# Mutating a helical minibinder against an antibiotic biosynthesis monooxygenase

The target is an antibiotic biosynthesis monooxygenase from an Actinomycetes bacterium, possibly a single domain of it: MWARVSTYQFPHENVDQTLDQFNEALGSLAEPGLKRAELLVDRQSGKGMTITVWESEDALQASVDAANRIRSGAADASGASILDVQHYELVRDEAY

The starting binder has 83 residues in three helices: SEEEEKERALEKLEEALKTVDELLEERRETGDDSEARKKRLRKAVSRAKFYIGFLVSFGDSEELKELKEEVEGFLEEVLEEIK

Predicted starting complex, target first:
């Protein structure tokens, strides 16, 4: 499996509204091969992170344009800054 | 595809606006102004705001700009009423 990890600076005001926008953006991502998505926040710093996990590298790459539009939509709607977007191979995925 | 994304966004916007209208009607009929109901209404408003902004991102025709302003104006009135 493969992952896209994106990091953000959320505006200090309206963190919950920002989270709502990113939840809607992730919920609108309907690309083939998406297995799960996580939204993380450190409320004190305003640092945010999204992690999307894909069944294959091909599925991850095919999703790039849709993911970019959705990410930009959430950032524009909330005033968040996109800090980084990286692709990774998921080499360990265990539930305890 | 871009057209499938637009169609899905339109559908989601319509669903969110319908939910806003339904929750407002229930509020008028029942008089229930609980925080739980306000939270449901704020979430429906947030969904509608996201999808109208997302639709404009595909191409901002004058028709879509007018729709966006009308929808956002309505949604701001809703938020102010339940403040």
């Amino acid at each position: 499996m493969w992952a896209r990890v994106s990091t953000y600076q959320f505006p200090h005001e309206n963190v919950d509204q920002t989270l709502d926008q990113f939840n809607e953006a992730l919920g609108s991502l309907a690309e083939p091969g998406l297995k799960r998505a996580e939204l993380l926040v450190d409320r004190q710093s305003g640092k945010g992170m999204t992690i999307t996990v894909w069944e294959s590298e091909d599925a991850l790459q095919a999703s790039v344009d849709a993911a970019n539009r959705i990410r930009s939509g959430a950032a524009d709607a909330s005033g968040a800054s996109i800090l980084d977007v990286q692709h990774y191979e998921l080499v360990r995925d265990e539930a305890y | 595809s871009e057209e499938e994304e637009k169609e899905r966004a339109l559908e989601k916007l319509e669903e969110a606006l319908k939910t806003v209208d339904e929750l407002l009607e229930e509020r008028r009929e029942t008089g229930d102004d609980s925080e739980a109901r306000k939270k449901r209404l704020r979430k429906a408003v947030s969904r509608a705001k996201f999808y109208i902004g997302f639709l404009v991102s595909f191409g901002d025709s004058e028709e879509l700009k007018e729709l966006k302003e009308e929808v956002e104006g309505f949604l701001e009135e809703v938020l102010e009423e339940i403040k």

The site spans two helical stretches of the target. One runs from Q17 to S28, includes the acidic D20 and E24, and leads into a loop bearing A30 and E31. The other runs from A66 to A77, where small residues such as G73 and A74 lie between the charged R69 and D76.

Every structure and effect on binding described here comes from a prediction model and is best read as a plausible guess, since nothing has been measured. Each mutant is built on, and compared with, the current lead, the best design so far. At first this is the starting binder, which the model cannot place on the target with confidence.

## E5F + F50R + Y51F

What happens when binder helix 1 trades an acid for a ring, while helix 2 gains an arginine and loses a hydroxyl?

Prediction: The modelled interaction gets weaker. Neither design docks convincingly, so there are no reliable contacts to explain the drop. The starting binder remains the current lead.

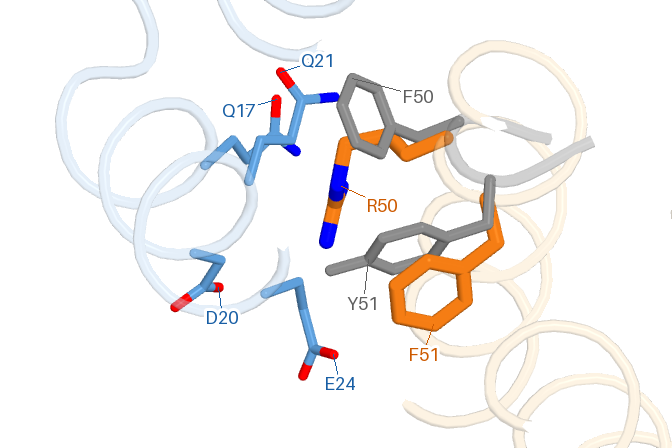
F50R and Y51F near target Q17, D20, Q21 and E24, with the old binder laid onto the new pose; in all close-ups, old side chains are gray, new ones orange and target residues blue. Throughout, dashed lines are the polar contacts of just the one model drawn; a bond that most other predictions lack is treated as absent in the text.

## F50Q + Y51T + F54G

How does the binder respond to losing three aromatic rings from helix 2?

Prediction: Affinity is expected to be lower, and the mutations are dropped. The placement stays uncertain. Removing rings reduces the surface available for burial, and glycine tends to loosen a helix, though neither cause can be established here.

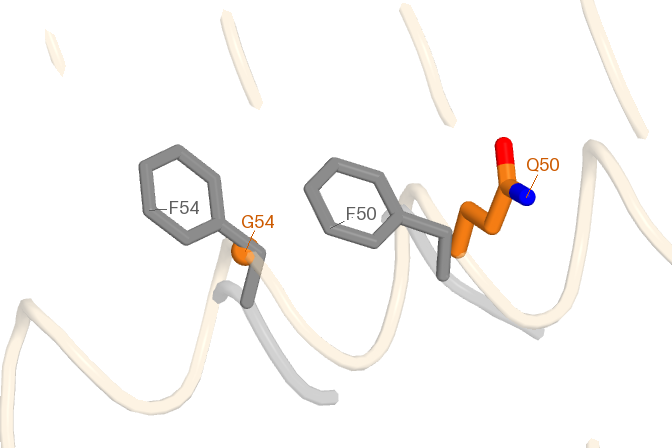
F50Q and F54G, with the old binder laid onto the new pose and no target residue close enough to draw.

## E5M + Y51D + F54Y

Suppose the acid at binder position 5 goes, another appears at 51, and the ring at 54 gains a hydroxyl. What follows?

Prediction: The combination is predicted to be harmful and is set aside. With no dependable binding geometry, the blame cannot be assigned to any one mutation.

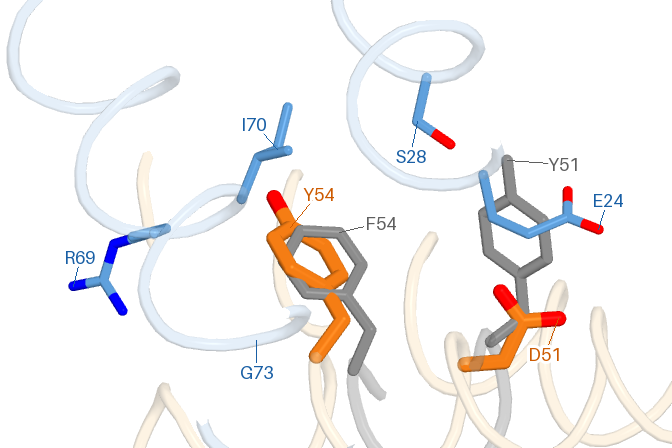
F54Y and Y51D with target E24, S28, R69, I70 and G73.

## E5W + R8Y + F58Q

What about adding aromatics to helix 1 while removing one from helix 2?

Prediction: Predicted affinity is lower. The new rings offer broad surfaces for packing, but the model still settles on no clear arrangement, leaving the result unexplained. The current lead stands.

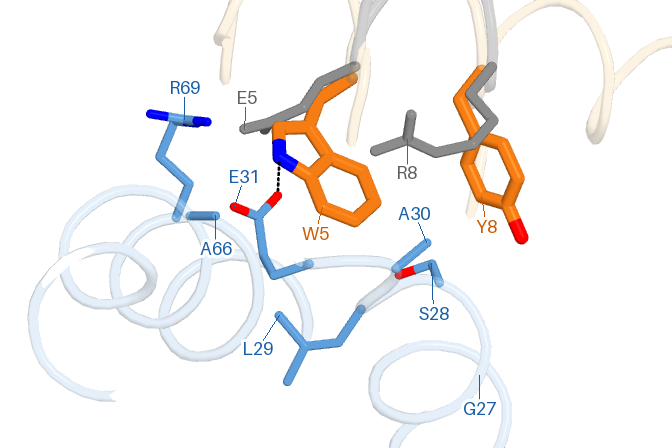
E5W and R8Y with target G27 to E31, A66 and R69.

## K43Y + R47K + Y51L

Does it matter if helix 2 gains a tyrosine at 43, loses one at 51, and swaps one basic residue for another?

Prediction: The modelled interaction weakens, so the starting binder is kept. Positive charge survives at 47 and hydrophobic bulk at 51, but the docking is again too uncertain to reveal a cause.

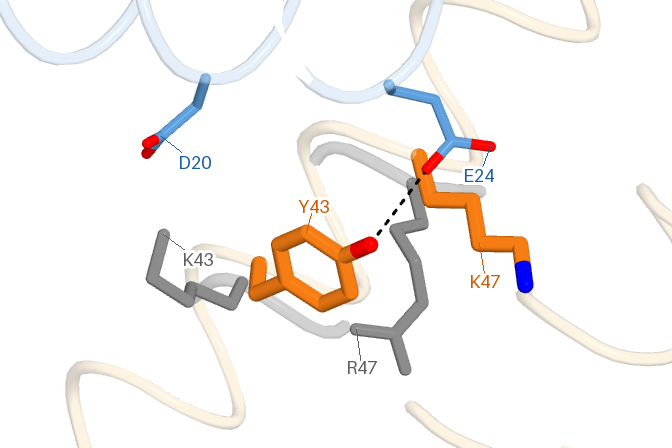
K43Y and R47K with target D20 and E24.

## G53S

What does a small polar side chain do in place of a glycine in helix 2?

Prediction: Predicted affinity is far higher, and the binder now takes up a defined position. Binder S53 nestles against target G73, D76 and A77 and hydrogen-bonds to D76.

Serine is small enough to approach a patch of glycine and alanine, and its hydroxyl suits the neighbouring carboxylate. Replacing glycine may also steady the helix. G53S becomes the current lead.

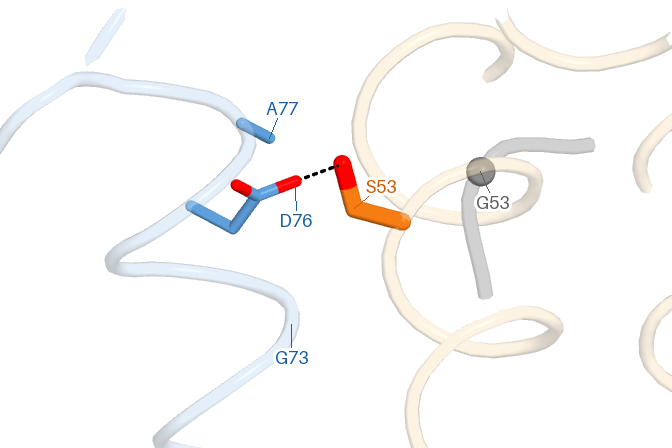
G53S with target G73, D76 and A77.

## K49L

What if a lysine in helix 2 gives way to a branched hydrophobic residue?

Prediction: This is predicted to be harmful. Binder K49 rests against target A77, whereas leucine only grazes Q17, Q21 and A77. Binder S46 also loses its packing against target Q21. The long, flexible lysine may fit this edge better in the current lead, and it stays.

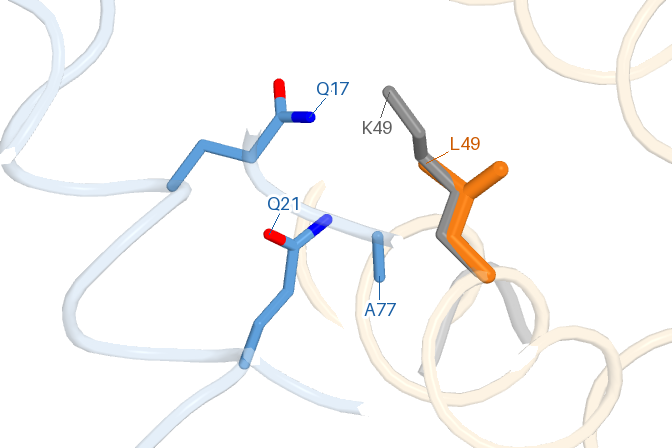
K49L with target Q17, Q21 and A77.

## S57A

Does the hydroxyl at binder position 57, further along helix 2, matter?

Prediction: Its removal is predicted to be harmless, with no clear gain. Serine leans on target R69, while alanine just brushes R69 and S72. The serine shows no hydrogen bond to the target, which may explain the tolerance. The current lead is unchanged.

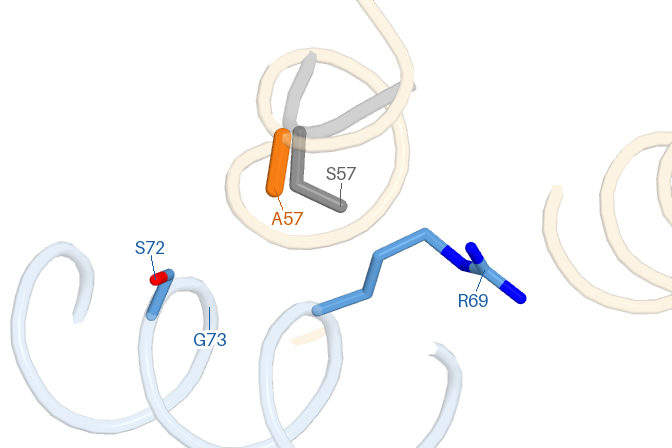
S57A with target R69, S72 and G73.

## E2M + S46H + Y51K

How does the binder fare with methionine near its N-terminus, and histidine and lysine in helix 2?

Prediction: The modelled interaction gets much weaker, and the defined placement is lost. In the current lead, binder E2 skims target R69, S46 sits against Q21, and Y51 both packs against and hydrogen-bonds to E24.

Lysine could in principle pair with E24, but it lacks tyrosine's flat ring, and histidine may crowd the space serine occupies. These effects cannot be separated, and all three mutations are discarded.

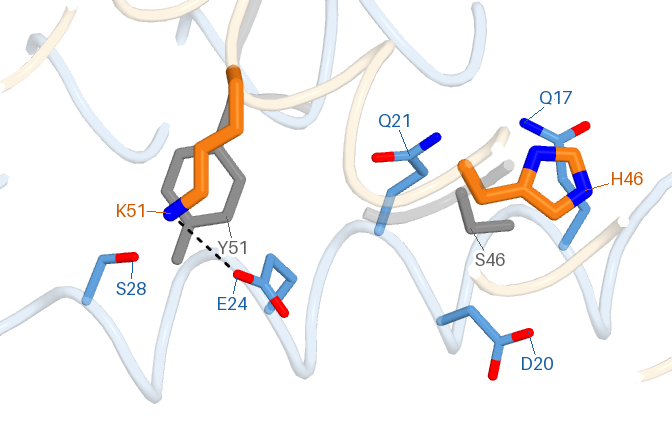
Y51K and S46H with target Q17, D20, Q21, E24 and S28.

## S53A

What changes if binder position 53 keeps a small side chain but has no hydroxyl?

Prediction: Predicted affinity is lower. Alanine still fits against target G73 and A77, but the packing and hydrogen bond with D76 disappear. Binder helix 3 loses touch with D76 too, giving up the salt bridge from K68 along with the potentially repulsive approach of E72.

Unlike the original glycine, alanine supports a defined placement. A small side chain therefore seems useful in itself, with the hydroxyl adding a hold on D76. S53 is retained.

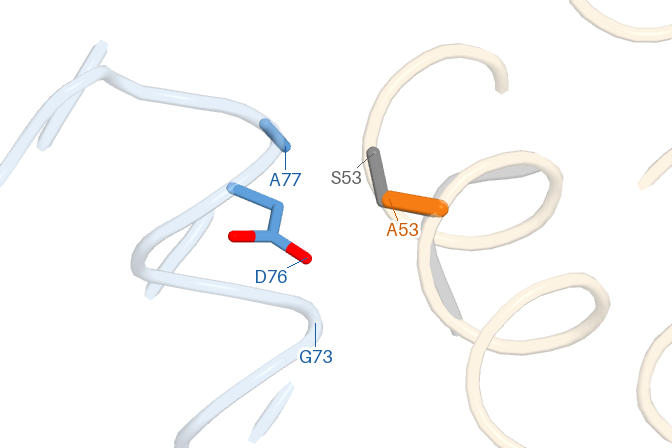
S53A with target G73, D76 and A77.

## R37N + F54Y + S57A

What comes of combining an asparagine early in helix 2 with tyrosine at 54 and alanine at 57?

Prediction: The modelled interaction gets much stronger. Binder position 37 has no lasting contact with the target before or after. Y54 lies against target R69 and I70, as phenylalanine did, and A57 meets R69, as serine did. The gains appear elsewhere: binder E2 now packs against R69 and forms a salt bridge with it, and F50 reaches target Q21.

A subtle reseating of the binder could account for this. S57A alone was neutral, and F54Y appeared earlier in a different, unfavourable combination, so no single mutation earns the credit. All three enter the current lead.

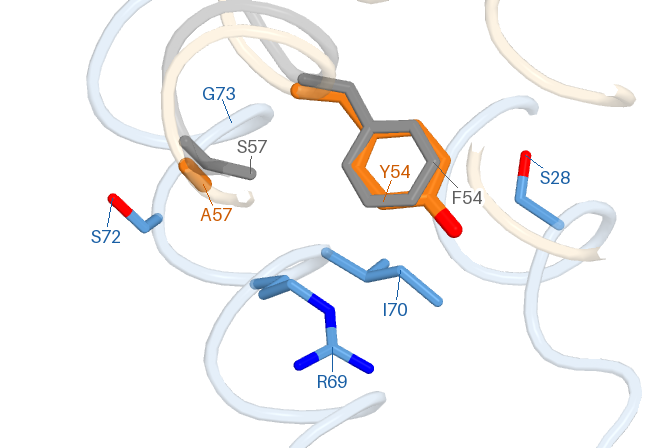
F54Y and S57A with target S28, R69, I70, S72 and G73.

## R8Y + L10R + E72N

What is the effect of an aromatic and a relocated arginine in helix 1, plus one less acid in helix 3?

Prediction: Together they are predicted to be harmful. Binder R8 only skims target A30, while Y8 settles against S28. Position 10 stays off the interface, and N72 removes a negative charge from beside target D76.

Those changes look benign, but binder E2 loses its packing and salt bridge with target R69, and F50 slips off Q21. Helix 1 may have shifted, perhaps because arginine replaces a leucine that supports the fold. The current lead is kept.

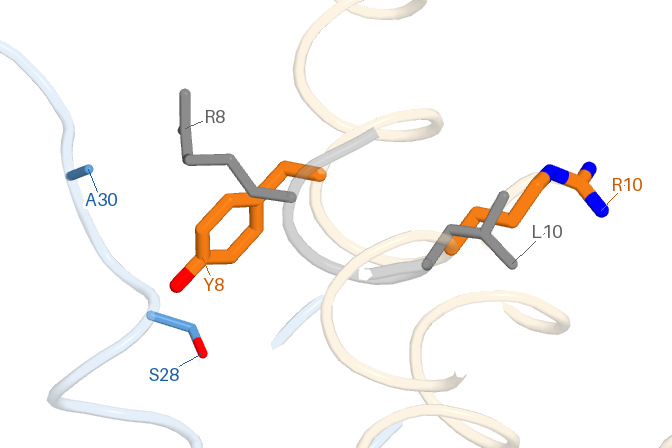
R8Y and L10R with target S28 and A30.

## R42Q

Does removing a positive charge from this part of helix 2 make a difference?

Prediction: Predicted affinity is about the same. Binder R42 has no persistent target contact, and glutamine makes only glancing contact with target Q17, apparently too little to matter. The mutation is not adopted.

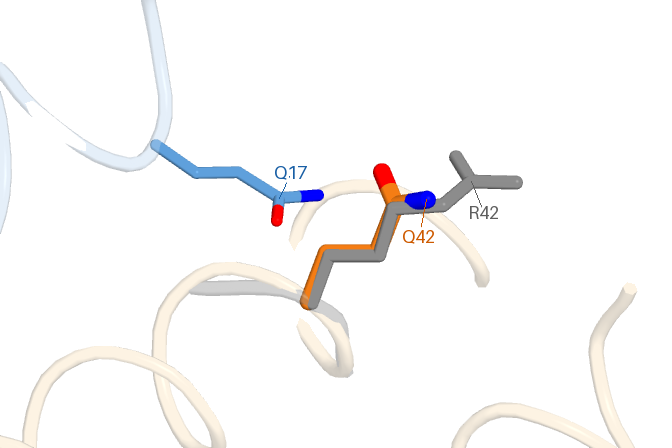
R42Q with target Q17.

## K18G + K39R + E76N

What happens with one mutation in each binder helix, including a glycine in the first?

Prediction: The set is predicted to be harmless, but is not carried forward. None of these positions engages the target steadily in either design. Binder F50 loses its contact with target Q21, which suggests that this particular contact is dispensable.

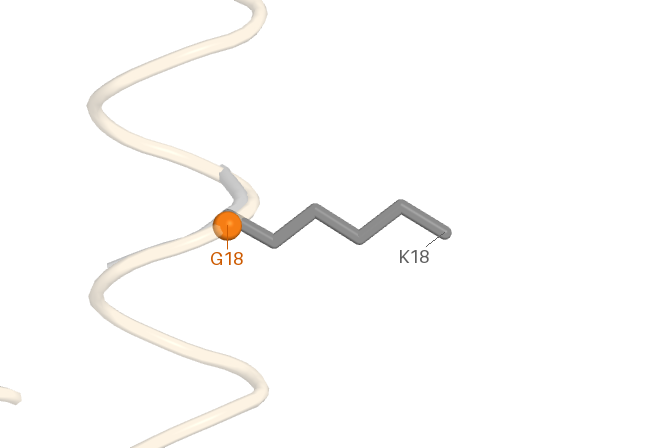
K18G, with no target residue close enough to draw.

## E22R

How does a charge reversal in helix 1 play out?

Prediction: The modelled interaction is essentially unchanged. Neither glutamate nor arginine at binder position 22 holds on to the target, so the charge probably has no partner there to attract or repel. The current lead stays.

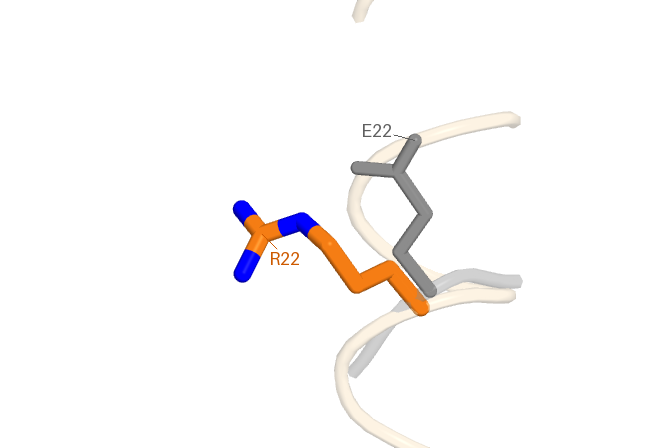
E22R, with no target residue close enough to draw.

## S46D

What if this serine in helix 2 becomes a short acid?

Prediction: Predicted affinity holds roughly level. Binder S46 hydrogen-bonds to the backbone of target Q17 and packs against Q21, to which its own backbone also hydrogen-bonds. D46 preserves the Q21 contacts, and both hydrogen-bonds to and packs against Q17.

However, its charge sits near target D20, and binder F50 loses contact with Q21. Added packing and repulsion may cancel out. Serine is retained.

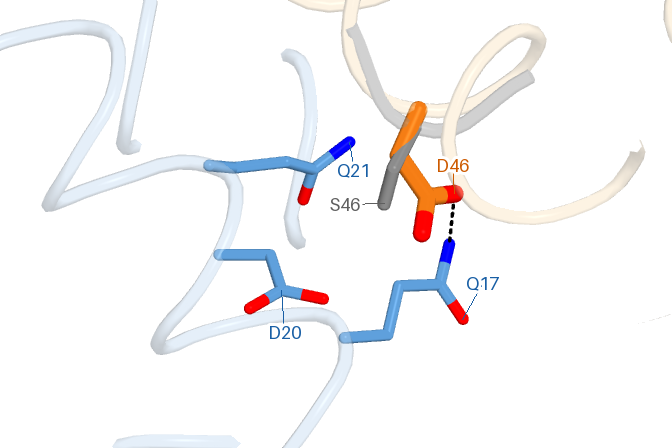
S46D with target Q17, D20 and Q21.

## V56A + E62P + E63K

What follows from trimming a valine in helix 2 and placing proline and lysine at the start of helix 3?

Prediction: The mutations are predicted to be neutral and are left out. None of the three positions makes a sustained target contact, before or after. Proline is often tolerated in a helix's first turn, where the backbone amide it lacks is not needed.

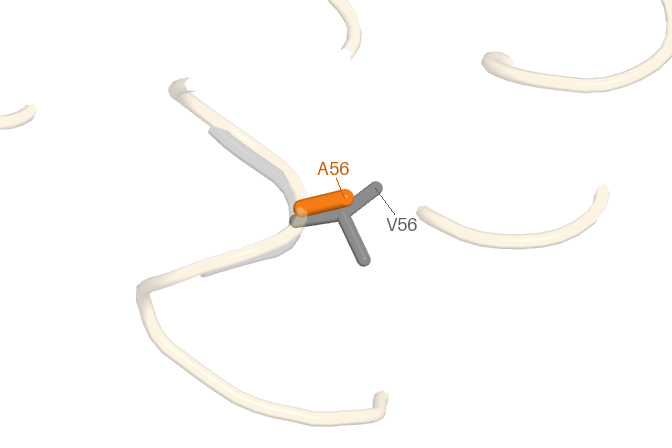
V56A, with no target residue close enough to draw.

## E2D + K49L + E72G

How do a shorter acid in helix 1, leucine in helix 2 and glycine in helix 3 work together?

Prediction: The modelled interaction is about as strong as before. Binder D2 keeps the salt bridge to target R69 without glutamate's packing. G72 removes the like charge near target D76, while binder F50 loses contact with Q21.

K49L was predicted to be harmful earlier, but in this lead K49 already only grazes target Q17, Q21 and A77, and leucine still brushes the last two. There may be less to lose, or the other mutations may compensate. The current lead stands.

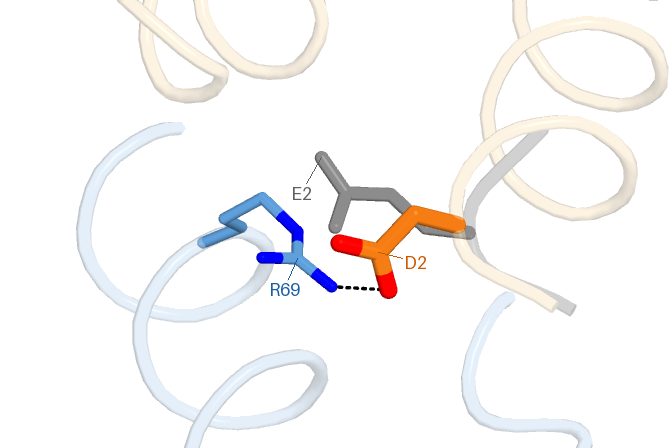
E2D with target R69.

## The final design

The best design carries R37N + G53S + F54Y + S57A. Its predicted affinity is far higher than that of the starting binder, and its interface is modelled with confidence.

Final sequence: SEEEEKERALEKLEEALKTVDELLEERRETGDDSEANKKRLRKAVSRAKFYISYLVAFGDSEELKELKEEVEGFLEEVLEEIK

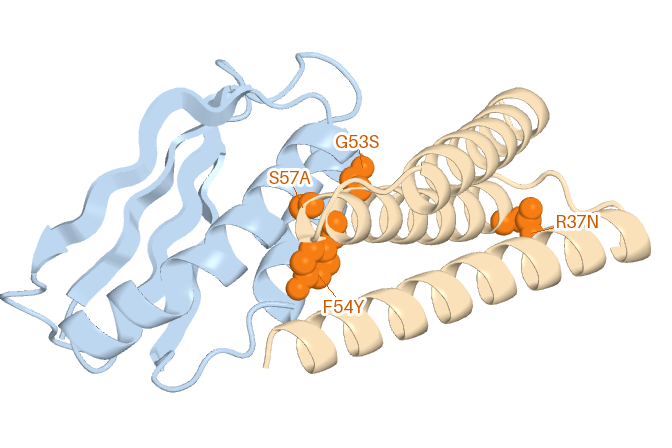
The final complex, with the target pale blue, the binder pale orange, and side chains that differ from the start shown as orange spheres.

## What this target wants from a binder

The predictions favor a helix laid across both helical stretches of the site. The clearest preference is at binder position 53, for a small hydroxyl-bearing side chain that fits against target G73 and A77 and hydrogen-bonds to D76. Alanine is less favorable there, and glycine far less.

Aromatics supply much of the modelled packing, although none was tested alone. Binder F50 covers target Q21, E24, A25, G73 and A74, while Y54 lies against R69 and I70. Y51 combines packing against E24 with hydrogen bonds to E24 and S28. Binder F58 and a small residue at 57 also meet target R69.

Complementary charges surround this core. Binder E2 and E5 pair with target R69, binder R47 with target E24, and binder K68 with target D76. Beside target Q17 and Q21, binder position 46 suits a compact hydrogen-bonding residue, either serine or aspartate.

The predictions argue for caution about stripping the aromatic face, replacing Y51, or disturbing the acidic link from helix 1 to R69, though this evidence comes from combined mutations. Leucine at 49 offers no predicted benefit. Like charges remain between binder E5 and target E31, and between binder E72 and target D76, but no mutant that removed them improved predicted affinity.